# Side-chain swaps in a nanobody against a minimal CRISPR polymerase domain protein

The target is a minimal CRISPR polymerase domain-containing protein from Thermogemmatispora, or possibly one domain of it. Its site combines helical and loop residues, with hydrophobic side chains among polar and charged ones. The binder is a 114-residue nanobody (VHH). All structures and binding effects here are computed, and none has been measured.

Target sequence: MGVIEHRSGYQVERVYGIDGDKIGARLEALFIQNDLAEIRRFSQRVTEAMEEIKRLIKCNDGDIVFCSGDSILFLGNFEDEWCRWILQRFAELTGCTASMGVGESPQEAYLGLKLAKAVGGGALIYYRQWETCP

Starting nanobody: QVQLVESGGGLVQVGGSLRLSCVVSGSDIEYSLLGWYRQAPGKRREMVADIYSPDNPNYAGSVKGRFTISRDNAKKTSYLQMNNVKPEDTGVYYCRLLGSKTYWGQGTQVTVSS

Predicted starting complex, target first:
């Protein structure tokens, strides 16, 4: 809480979780179609999209904590419009939407991301957890 | 300190052409979305065009086919080529850089006269 009150740019910022929507379902459909070439092409598109998004994060002062498959957890201080633009880039590159959860902790970012998925994907959710009073 | 300086505005006749430039200092632009916005008197600022990669510029419907946005990352410059201008294109044109923060230029006036 105290760190959030300091806007000096040198303190812990927000935590962001991004994840592609229905990537597994898209791959399952391709397996059923028995199309190895398209499986390879789709996988390559997702991989290339994730590499571009990592570069966008790093080059705009973000700090990547975790990146695996179609998921990234990162730290920084990004405006809503930038976050929405990142989601748009993922969709343009892959043909699938992505979701993003944002919070003040990894737990909140993760819960925001889960909520974004639950409401249908393609969403940017800022999540704050209630603190219990003593 | 990041600064954006627009140039190339002025008076242009209906049907004419004008090229706007925006020079960025204090930051690289390679991994940022560059845009042009405009504001007519009494109206809200609206998007005209933006560009991240040369292959995928975006345009407002009112300027498609007439305006072309481009960028030169080595010169840290964004360009807006305005062709076949119309009276409704009159306004102050602002350059924008979208990265972790949003930066705006001071604006350059474009006036389309008949």
């Amino acid at each position: 809480m105290g760190v959030i009150e300091h806007r000096s740019g040198y303190q812990v910022e927000r935590v962001y979780g991004i994840d592609g929507d229905k990537i597994g379902a898209r791959l399952e459909a391709l397996f059923i179609q028995n199309d190895l070439a398209e499986i390879r092409r789709f996988s390559q598109r997702v991989t290339e999209a994730m590499e571009e998004i990592k570069r966008l994060i790093k080059c705009n002062d973000g700090d990547i904590v975790f990146c695996s498959g179609d998921s990234i957890l990162f730290l920084g201080n990004f405006e809503d419009e930038w976050c929405r633009w990142i989601l748009q880039r993922f969709a343009e590159l892959t043909g699938c939407t992505a979701s993003m959860g944002v919070g003040e902790s990894p737990q909140e970012a993760y819960l925001g991301l889960k909520l974004a998925k639950a409401v249908g994907g393609g969403a940017l959710i800022y999540y704050r957890q209630w603190e219990t009073c003593p | 300190q990041v600064q954006l300086v627009e140039s190339g505005g002025g008076l242009v006749q209906v049907g004419g052409s004008l090229r706007l430039s925006c020079v960025v200092s204090g930051s690289d632009i390679e991994y940022s979305l560059l845009g042009w916005y405009r504001q007519a008197p009494g109206k809200r600022r609206e998007m005209v065009a933006d560009i991240y990669s040369p292959d995928n510029p975006n345009y407002a419907g009112s300027v498609k086919g007439r305006f072309t946005i481009s960028r030169d990352n080595a010169k840290k410059t964004s360009y807006l080529q305005m062709n076949n201008v119309k009276p409704e294109d009159t306004g102050v044109y602002y350059c924008r850089l979208l990265g972790s923060k949003t930066y705006w230029g001071q604006g350059t006036q474009v006036t389309v006269s008949s």

Numbering runs sequentially along each chain and follows no antibody scheme. Target residues are identified as such, and all others belong to the binder. Each round makes its swaps in the parent sequence, the best design so far, and is judged against it.

## CDR3 and the target's tryptophans

Problem, round 1. Leu98 in CDR3 packs against target Glu81 and Trp82. What is predicted to happen to binding in the Leu98Tyr variant?

Solution. It likely drops sharply, and the parent sequence stays. No reliable bound arrangement emerges. Tyrosine's long, rigid ring may not fit where leucine sits.

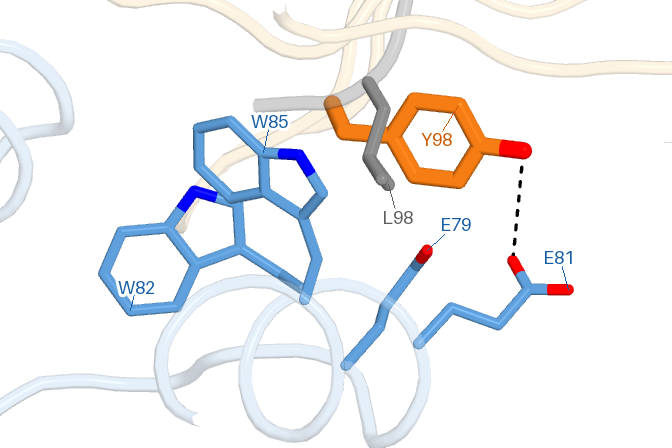
Leu98Tyr near target Glu81, Trp82 and Trp85, with the old side chain gray, the new one orange and target residues blue. Each close-up shows one of several predicted models, with close polar atoms joined by dashes; the text counts only contacts that most of the models share.

Problem, round 2. Leu33 in CDR1 rests on target Trp85. In CDR2, Tyr52 lies against target Leu56, Trp85 and Arg89, while Asn56 grazes target Arg89 and Glu92. Does Leu33Ile/Tyr52Trp/Asn56Asp reduce the binder's modelled hold?

Solution. Yes, greatly, and the swaps are discarded. The complex cannot be modelled with confidence. Reshaping two neighbours of target Trp85 may spoil the fit, but no single swap can be blamed.

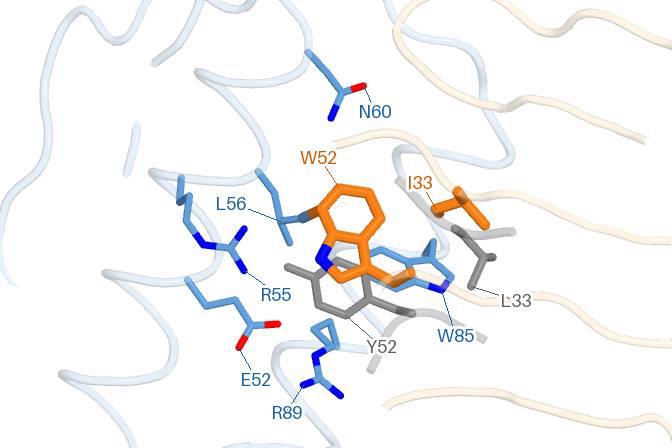
Tyr52Trp and Leu33Ile near target Leu56, Trp85 and Arg89.

## The helical face and its charged residues

Problem, round 3. Ser53 in CDR2 has no lasting contact with the target. What would you expect Ser53Lys to do to binding strength?

Solution. Probably strengthen it, so Lys53 joins the parent sequence. The lysine only brushes target Glu52, though their opposite charges may help. Elsewhere, Ser100 gains a backbone-to-backbone hydrogen bond with target Glu79, hinting that the binder settles a little differently.

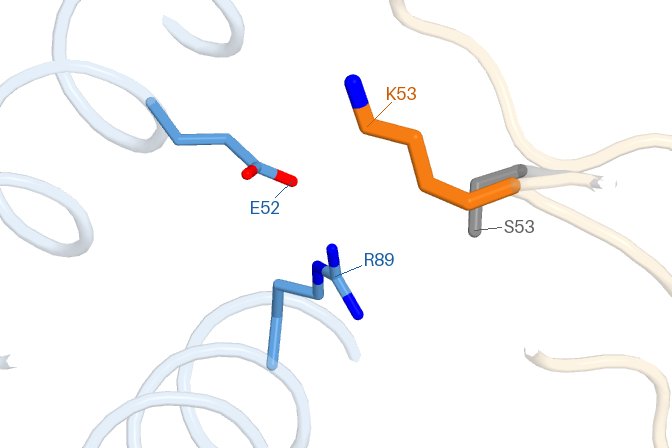
Ser53Lys with target Glu52 and Arg89.

Problem, round 4. Ser32 in CDR1 lightly touches target Asn60 and Trp85. Predict the effect of Ser32His on complex formation.

Solution. Complex formation is predicted to be favoured, and His32 is carried forward. It both hydrogen-bonds to target Asn60 and packs against it. The longer, polar side chain seems to fill a gap that serine left.

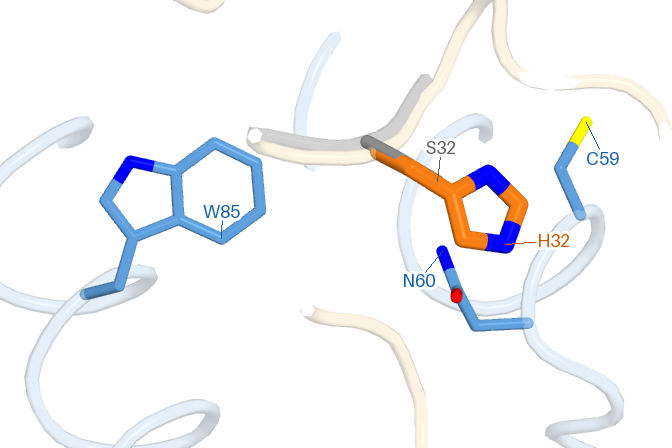
Ser32His with target Cys59, Asn60 and Trp85.

Problem, round 5. Arg96 in CDR3 forms a salt bridge with target Glu81. How does predicted binding change with Arg96Gly?

Solution. It falls steeply, so Arg96 stays. The variant finds no dependable position on the target. Glycine removes the charge pair and may also loosen the base of CDR3.

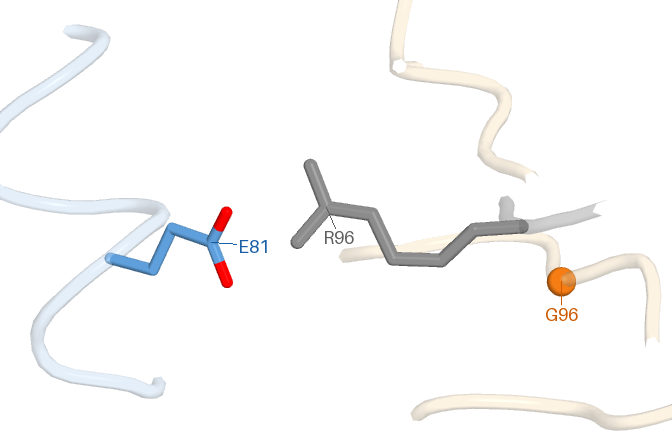
Arg96Gly with target Glu81.

## CDR2 and the bend of CDR3

Problem, round 6. Tyr52 now packs against target Glu52, Leu56, Trp85 and Arg89, while Asn58 in CDR2 makes no steady contact. Ser100 in CDR3 rests on target Asn60 and Phe78, and its backbone hydrogen-bonds to target Asn60 and Glu79. Does Tyr52Phe/Asn58Thr/Ser100Pro loosen the predicted grip?

Solution. No, the modelled grip becomes firmer, and all three swaps enter the parent sequence. Phe52 keeps the same partners, and Thr58 remains out of contact. Pro100, lacking a backbone NH, loses the bond to target Asn60 but retains the other contacts. Lys101 now packs against target Glu79. Proline may stiffen the loop usefully, but the credit cannot be divided among the swaps.

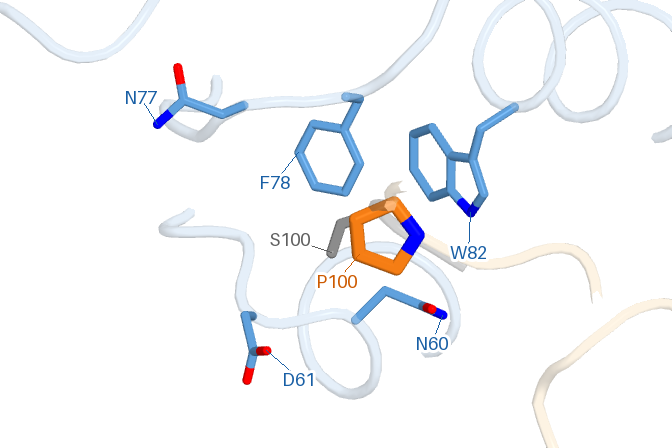
Ser100Pro near target Asn60, Phe78 and Trp82.

Problem, round 7. Phe52 lies against target Glu52, Leu56, Trp85 and Arg89, and Lys53 grazes target Glu52 and Arg89. Leu98 packs against target Glu81, Trp82 and now Trp85. What should Phe52Tyr/Lys53Ser/Leu98Tyr do to binding strength?

Solution. Probably weaken it severely, so the parent sequence stands. No trustworthy complex is obtained. Tyr52 and Ser53 were both accommodated in the starting design, so round 1 makes Tyr98 the main suspect, although this round does not isolate it.

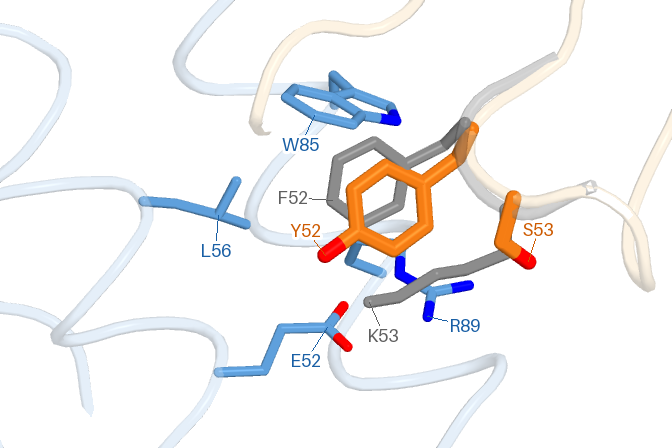
Phe52Tyr and Lys53Ser near target Glu52, Leu56, Trp85 and Arg89, with the variant laid onto the earlier design's pose.

Problem, round 8. Gly99 in CDR3 makes only light contact with target Asn60 and Trp82. Predict how Gly99Pro affects complex formation.

Solution. It is predicted to be strongly disfavoured, and Gly99 stays. The binder's placement becomes uncertain. The loop may need a backbone shape or a close approach that glycine allows and proline prevents.

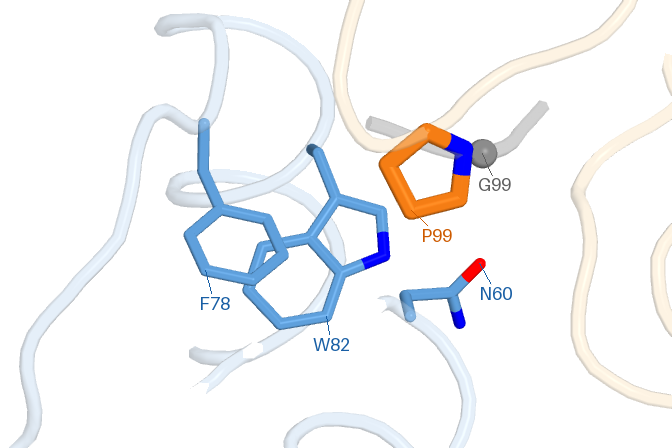
Gly99Pro with target Asn60, Phe78 and Trp82.

## CDR1 and the surroundings of target Asn60

Problem, round 9. Asp28 in CDR1 has no persistent target contact. What happens to predicted binding with Asp28Ser?

Solution. It likely stays about the same, and the parent sequence is unchanged. Serine makes no steady contact either, so the lost charge seems to matter little this far from the target.

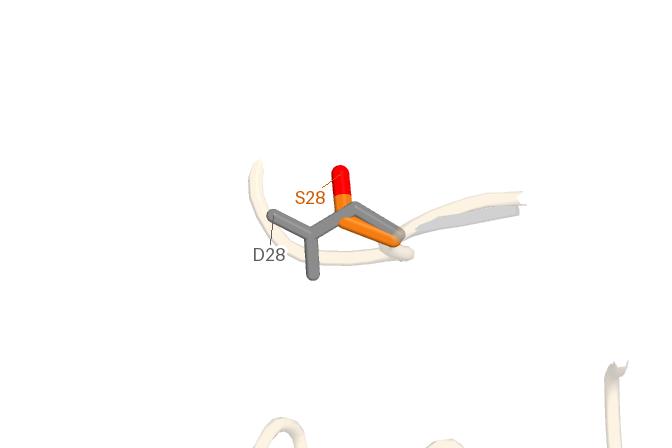
Asp28Ser, with no target residue close enough to be drawn.

Problem, round 10. Tyr31 in CDR1 packs against target Arg55, Leu56 and Cys59, with a backbone hydrogen bond to target Asn60. Does Tyr31Trp reduce the computed hold?

Solution. No, the computed hold grows firmer, and Trp31 is adopted. Its partners and backbone bond are the same as tyrosine's. The broader ring plausibly covers this stretch of helix more fully.

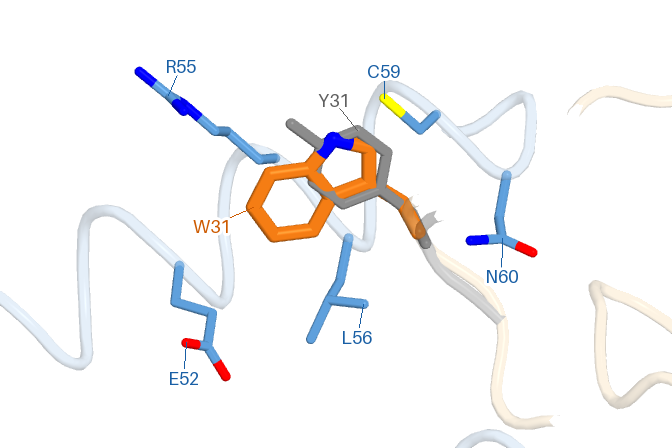
Tyr31Trp with target Arg55, Leu56, Cys59 and Asn60.

Problem, round 11. Gly99 sits lightly against target Asn60 and Trp82. What would you expect of binding strength after Gly99Met?

Solution. It probably weakens, and glycine is retained. Methionine still only grazes those residues, while Trp31 loses its backbone bond to target Asn60 and His32 stops packing there. Together with round 8, this suggests there is little room for a side chain, and that adding one displaces neighbouring contacts.

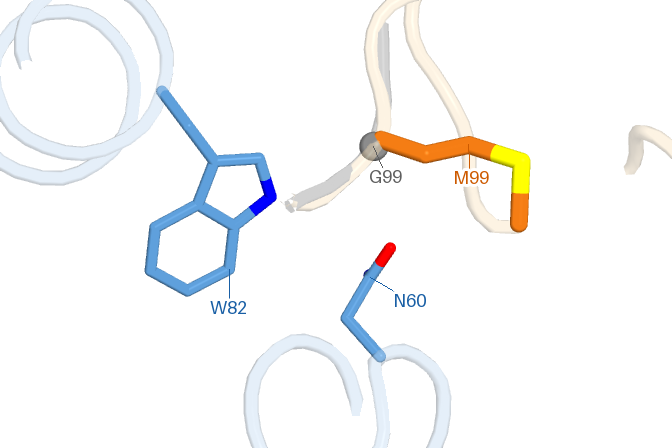
Gly99Met with target Asn60 and Trp82.

## The rim and the target's loop

Problem, round 12. Lys53 just reaches target Glu52 and Arg89. Predict the effect of Lys53Trp on complex formation.

Solution. It is predicted to be heavily disfavoured, so lysine stays. Tryptophan brushes only target Glu52, a contact change too small to explain the drop. A bulky, uncharged ring may suit this charged rim poorly.

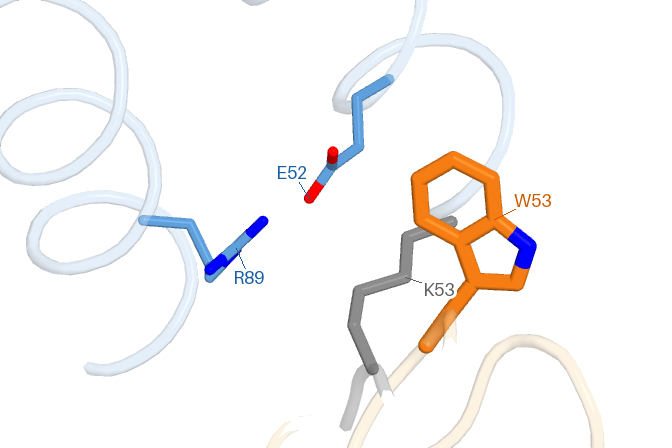
Lys53Trp with target Glu52 and Arg89.

Problem, round 13. Lys101 in CDR3 packs against target Glu79. Which way does predicted binding move with Lys101Asn?

Solution. It goes down, and the swap is dropped. Asparagine makes only glancing contact with target Glu79. It probably lacks the reach, as well as the positive charge, that suits lysine to this neighbour.

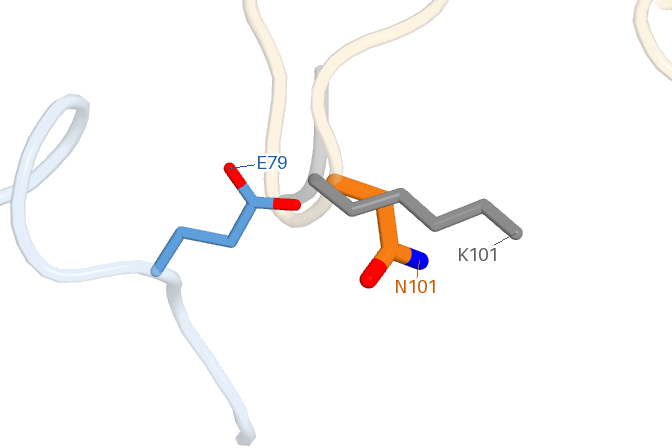
Lys101Asn with target Glu79.

Problem, round 14. Pro100 rests on target Asn60 and Phe78 and shares a backbone hydrogen bond with target Glu79. Does Pro100Tyr lessen the modelled hold?

Solution. Yes, the modelled hold is reduced, and proline remains. Tyrosine keeps the contacts with target Phe78 and Glu79 and restores the backbone bond to target Asn60, but no longer packs against that asparagine. A compact residue, as both serine and proline are, seems to fit better.

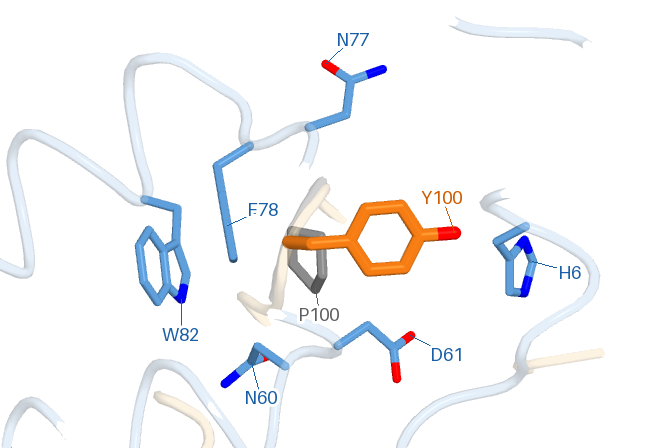
Pro100Tyr near target Asn60, Asp61, Phe78 and Trp82.

## Around target Glu79, Glu81 and Trp85

Problem, round 15. Leu98 nestles against target Glu81, Trp82 and Trp85. What do you expect Leu98Thr to do to binding strength?

Solution. Probably weaken it greatly, so the parent sequence is kept. No convincing bound arrangement appears. Threonine is shorter and more polar, and may leave the tryptophans poorly covered. With tyrosine also faring badly, this spot seems selective for size and shape.

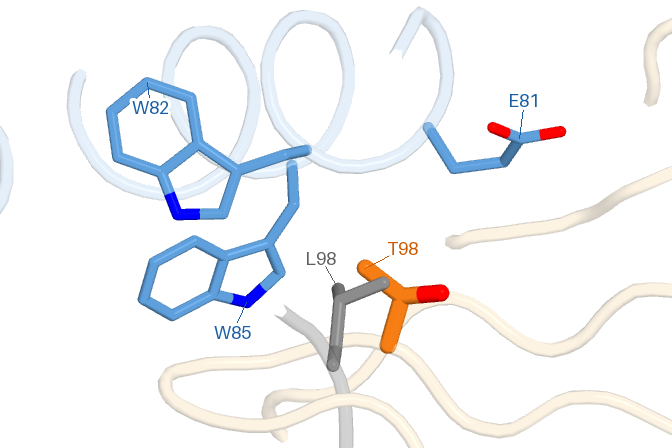
Leu98Thr with target Glu81, Trp82 and Trp85.

Problem, round 16. Phe52 spans target Glu52, Leu56, Trp85 and Arg89. Predict what Phe52Ile does to complex formation.

Solution. It is predicted to be much less favourable, and Phe52 stays. Isoleucine packs only against target Trp85, and a new salt bridge from Lys53 to target Glu52 does not make up the loss. The flat ring of phenylalanine or tyrosine apparently supplies a reach that hydrophobicity alone cannot.

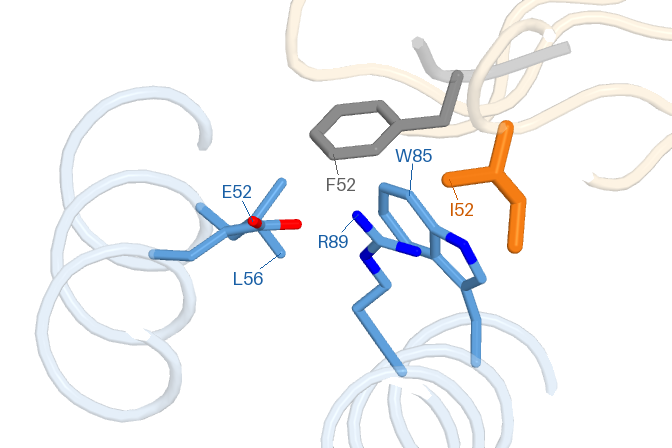
Phe52Ile with target Glu52, Leu56, Trp85 and Arg89.

Problem, round 17. Thr102 in CDR3 makes a backbone hydrogen bond to target Glu79. What happens to predicted binding with Thr102Ile?

Solution. It falls a long way, so threonine is kept. The complex can no longer be placed reliably. The backbone contact does not explain this, since isoleucine could make it too. Threonine's side chain also bonded to target Glu79 in the starting design, so a polar group may be preferred here.

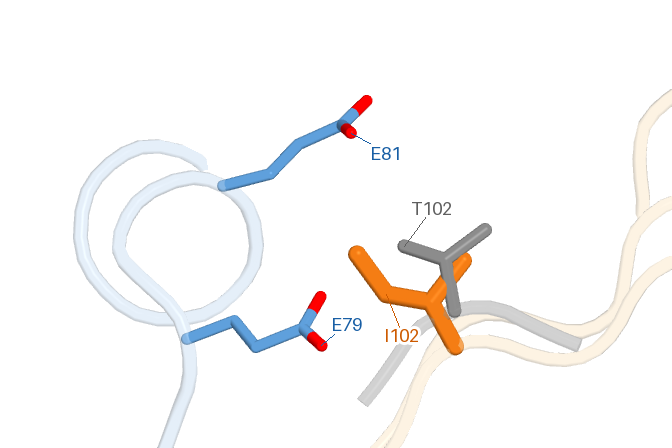
Thr102Ile near target Glu79 and Glu81, with the variant laid onto the earlier design's pose.

Problem, round 18. Leu98 still packs against target Glu81, Trp82 and Trp85, in a parent sequence that has changed since round 1. Does Leu98Tyr reduce the predicted hold in this setting?

Solution. Yes, by a wide margin, and leucine stays. Tyrosine merely skims target Asn60, Glu81 and Trp82. Pro100 loses its backbone bond with target Glu79, and Lys101 its packing there. The oversized ring probably pushes CDR3 away from the target's loop.

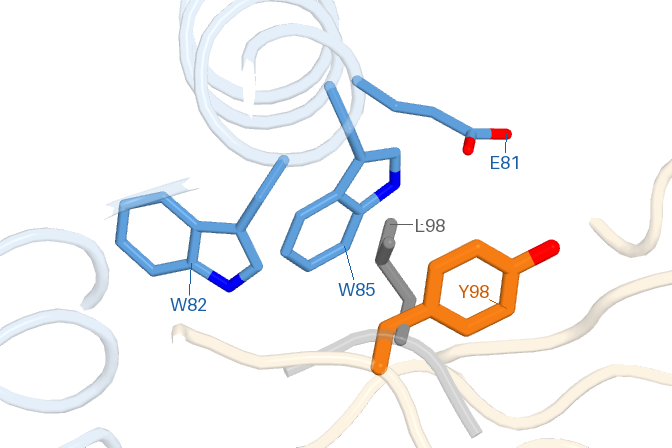
Leu98Tyr with target Glu81, Trp82 and Trp85.

## What this target wants from a binder

The best design is the one from round 10, carrying Tyr31Trp/Ser32His/Tyr52Phe/Ser53Lys/Asn58Thr/Ser100Pro. Its interface is modelled with confidence, and its predicted binding is far better than the starting nanobody's.

Final sequence: QVQLVESGGGLVQVGGSLRLSCVVSGSDIEWHLLGWYRQAPGKRREMVADIFKPDNPTYAGSVKGRFTISRDNAKKTSYLQMNNVKPEDTGVYYCRLLGPKTYWGQGTQVTVSS

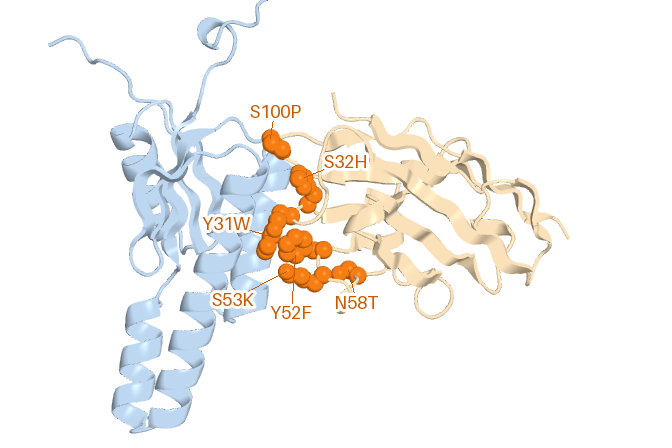
The whole final complex, with the target pale blue, the binder pale orange and the side chains that differ from the start as orange spheres.

On the helical face, the predictions favour a broad aromatic at binder position 31, over target Arg55, Leu56 and Cys59, and histidine at 32 to engage target Asn60. Position 52 suits a flat ring reaching from target Leu56 to Trp85 and Arg89. Leu33 also rests on target Trp85, though it was never varied alone. At 53, lysine is preferred near target Glu52.

In CDR3, they favour Arg96 paired with target Glu81, leucine at 98 against target Trp82 and Trp85, and glycine at 99. Position 100 suits a compact residue on target Asn60 and Phe78, with lysine at 101 and threonine at 102 beside target Glu79.

The predictions argue against tyrosine or threonine at 98, proline or methionine at 99, large rings at 53 or 100, and isoleucine at 52 or 102. They also discourage giving up the basic side chains at 96 and 101, which face the target's glutamates.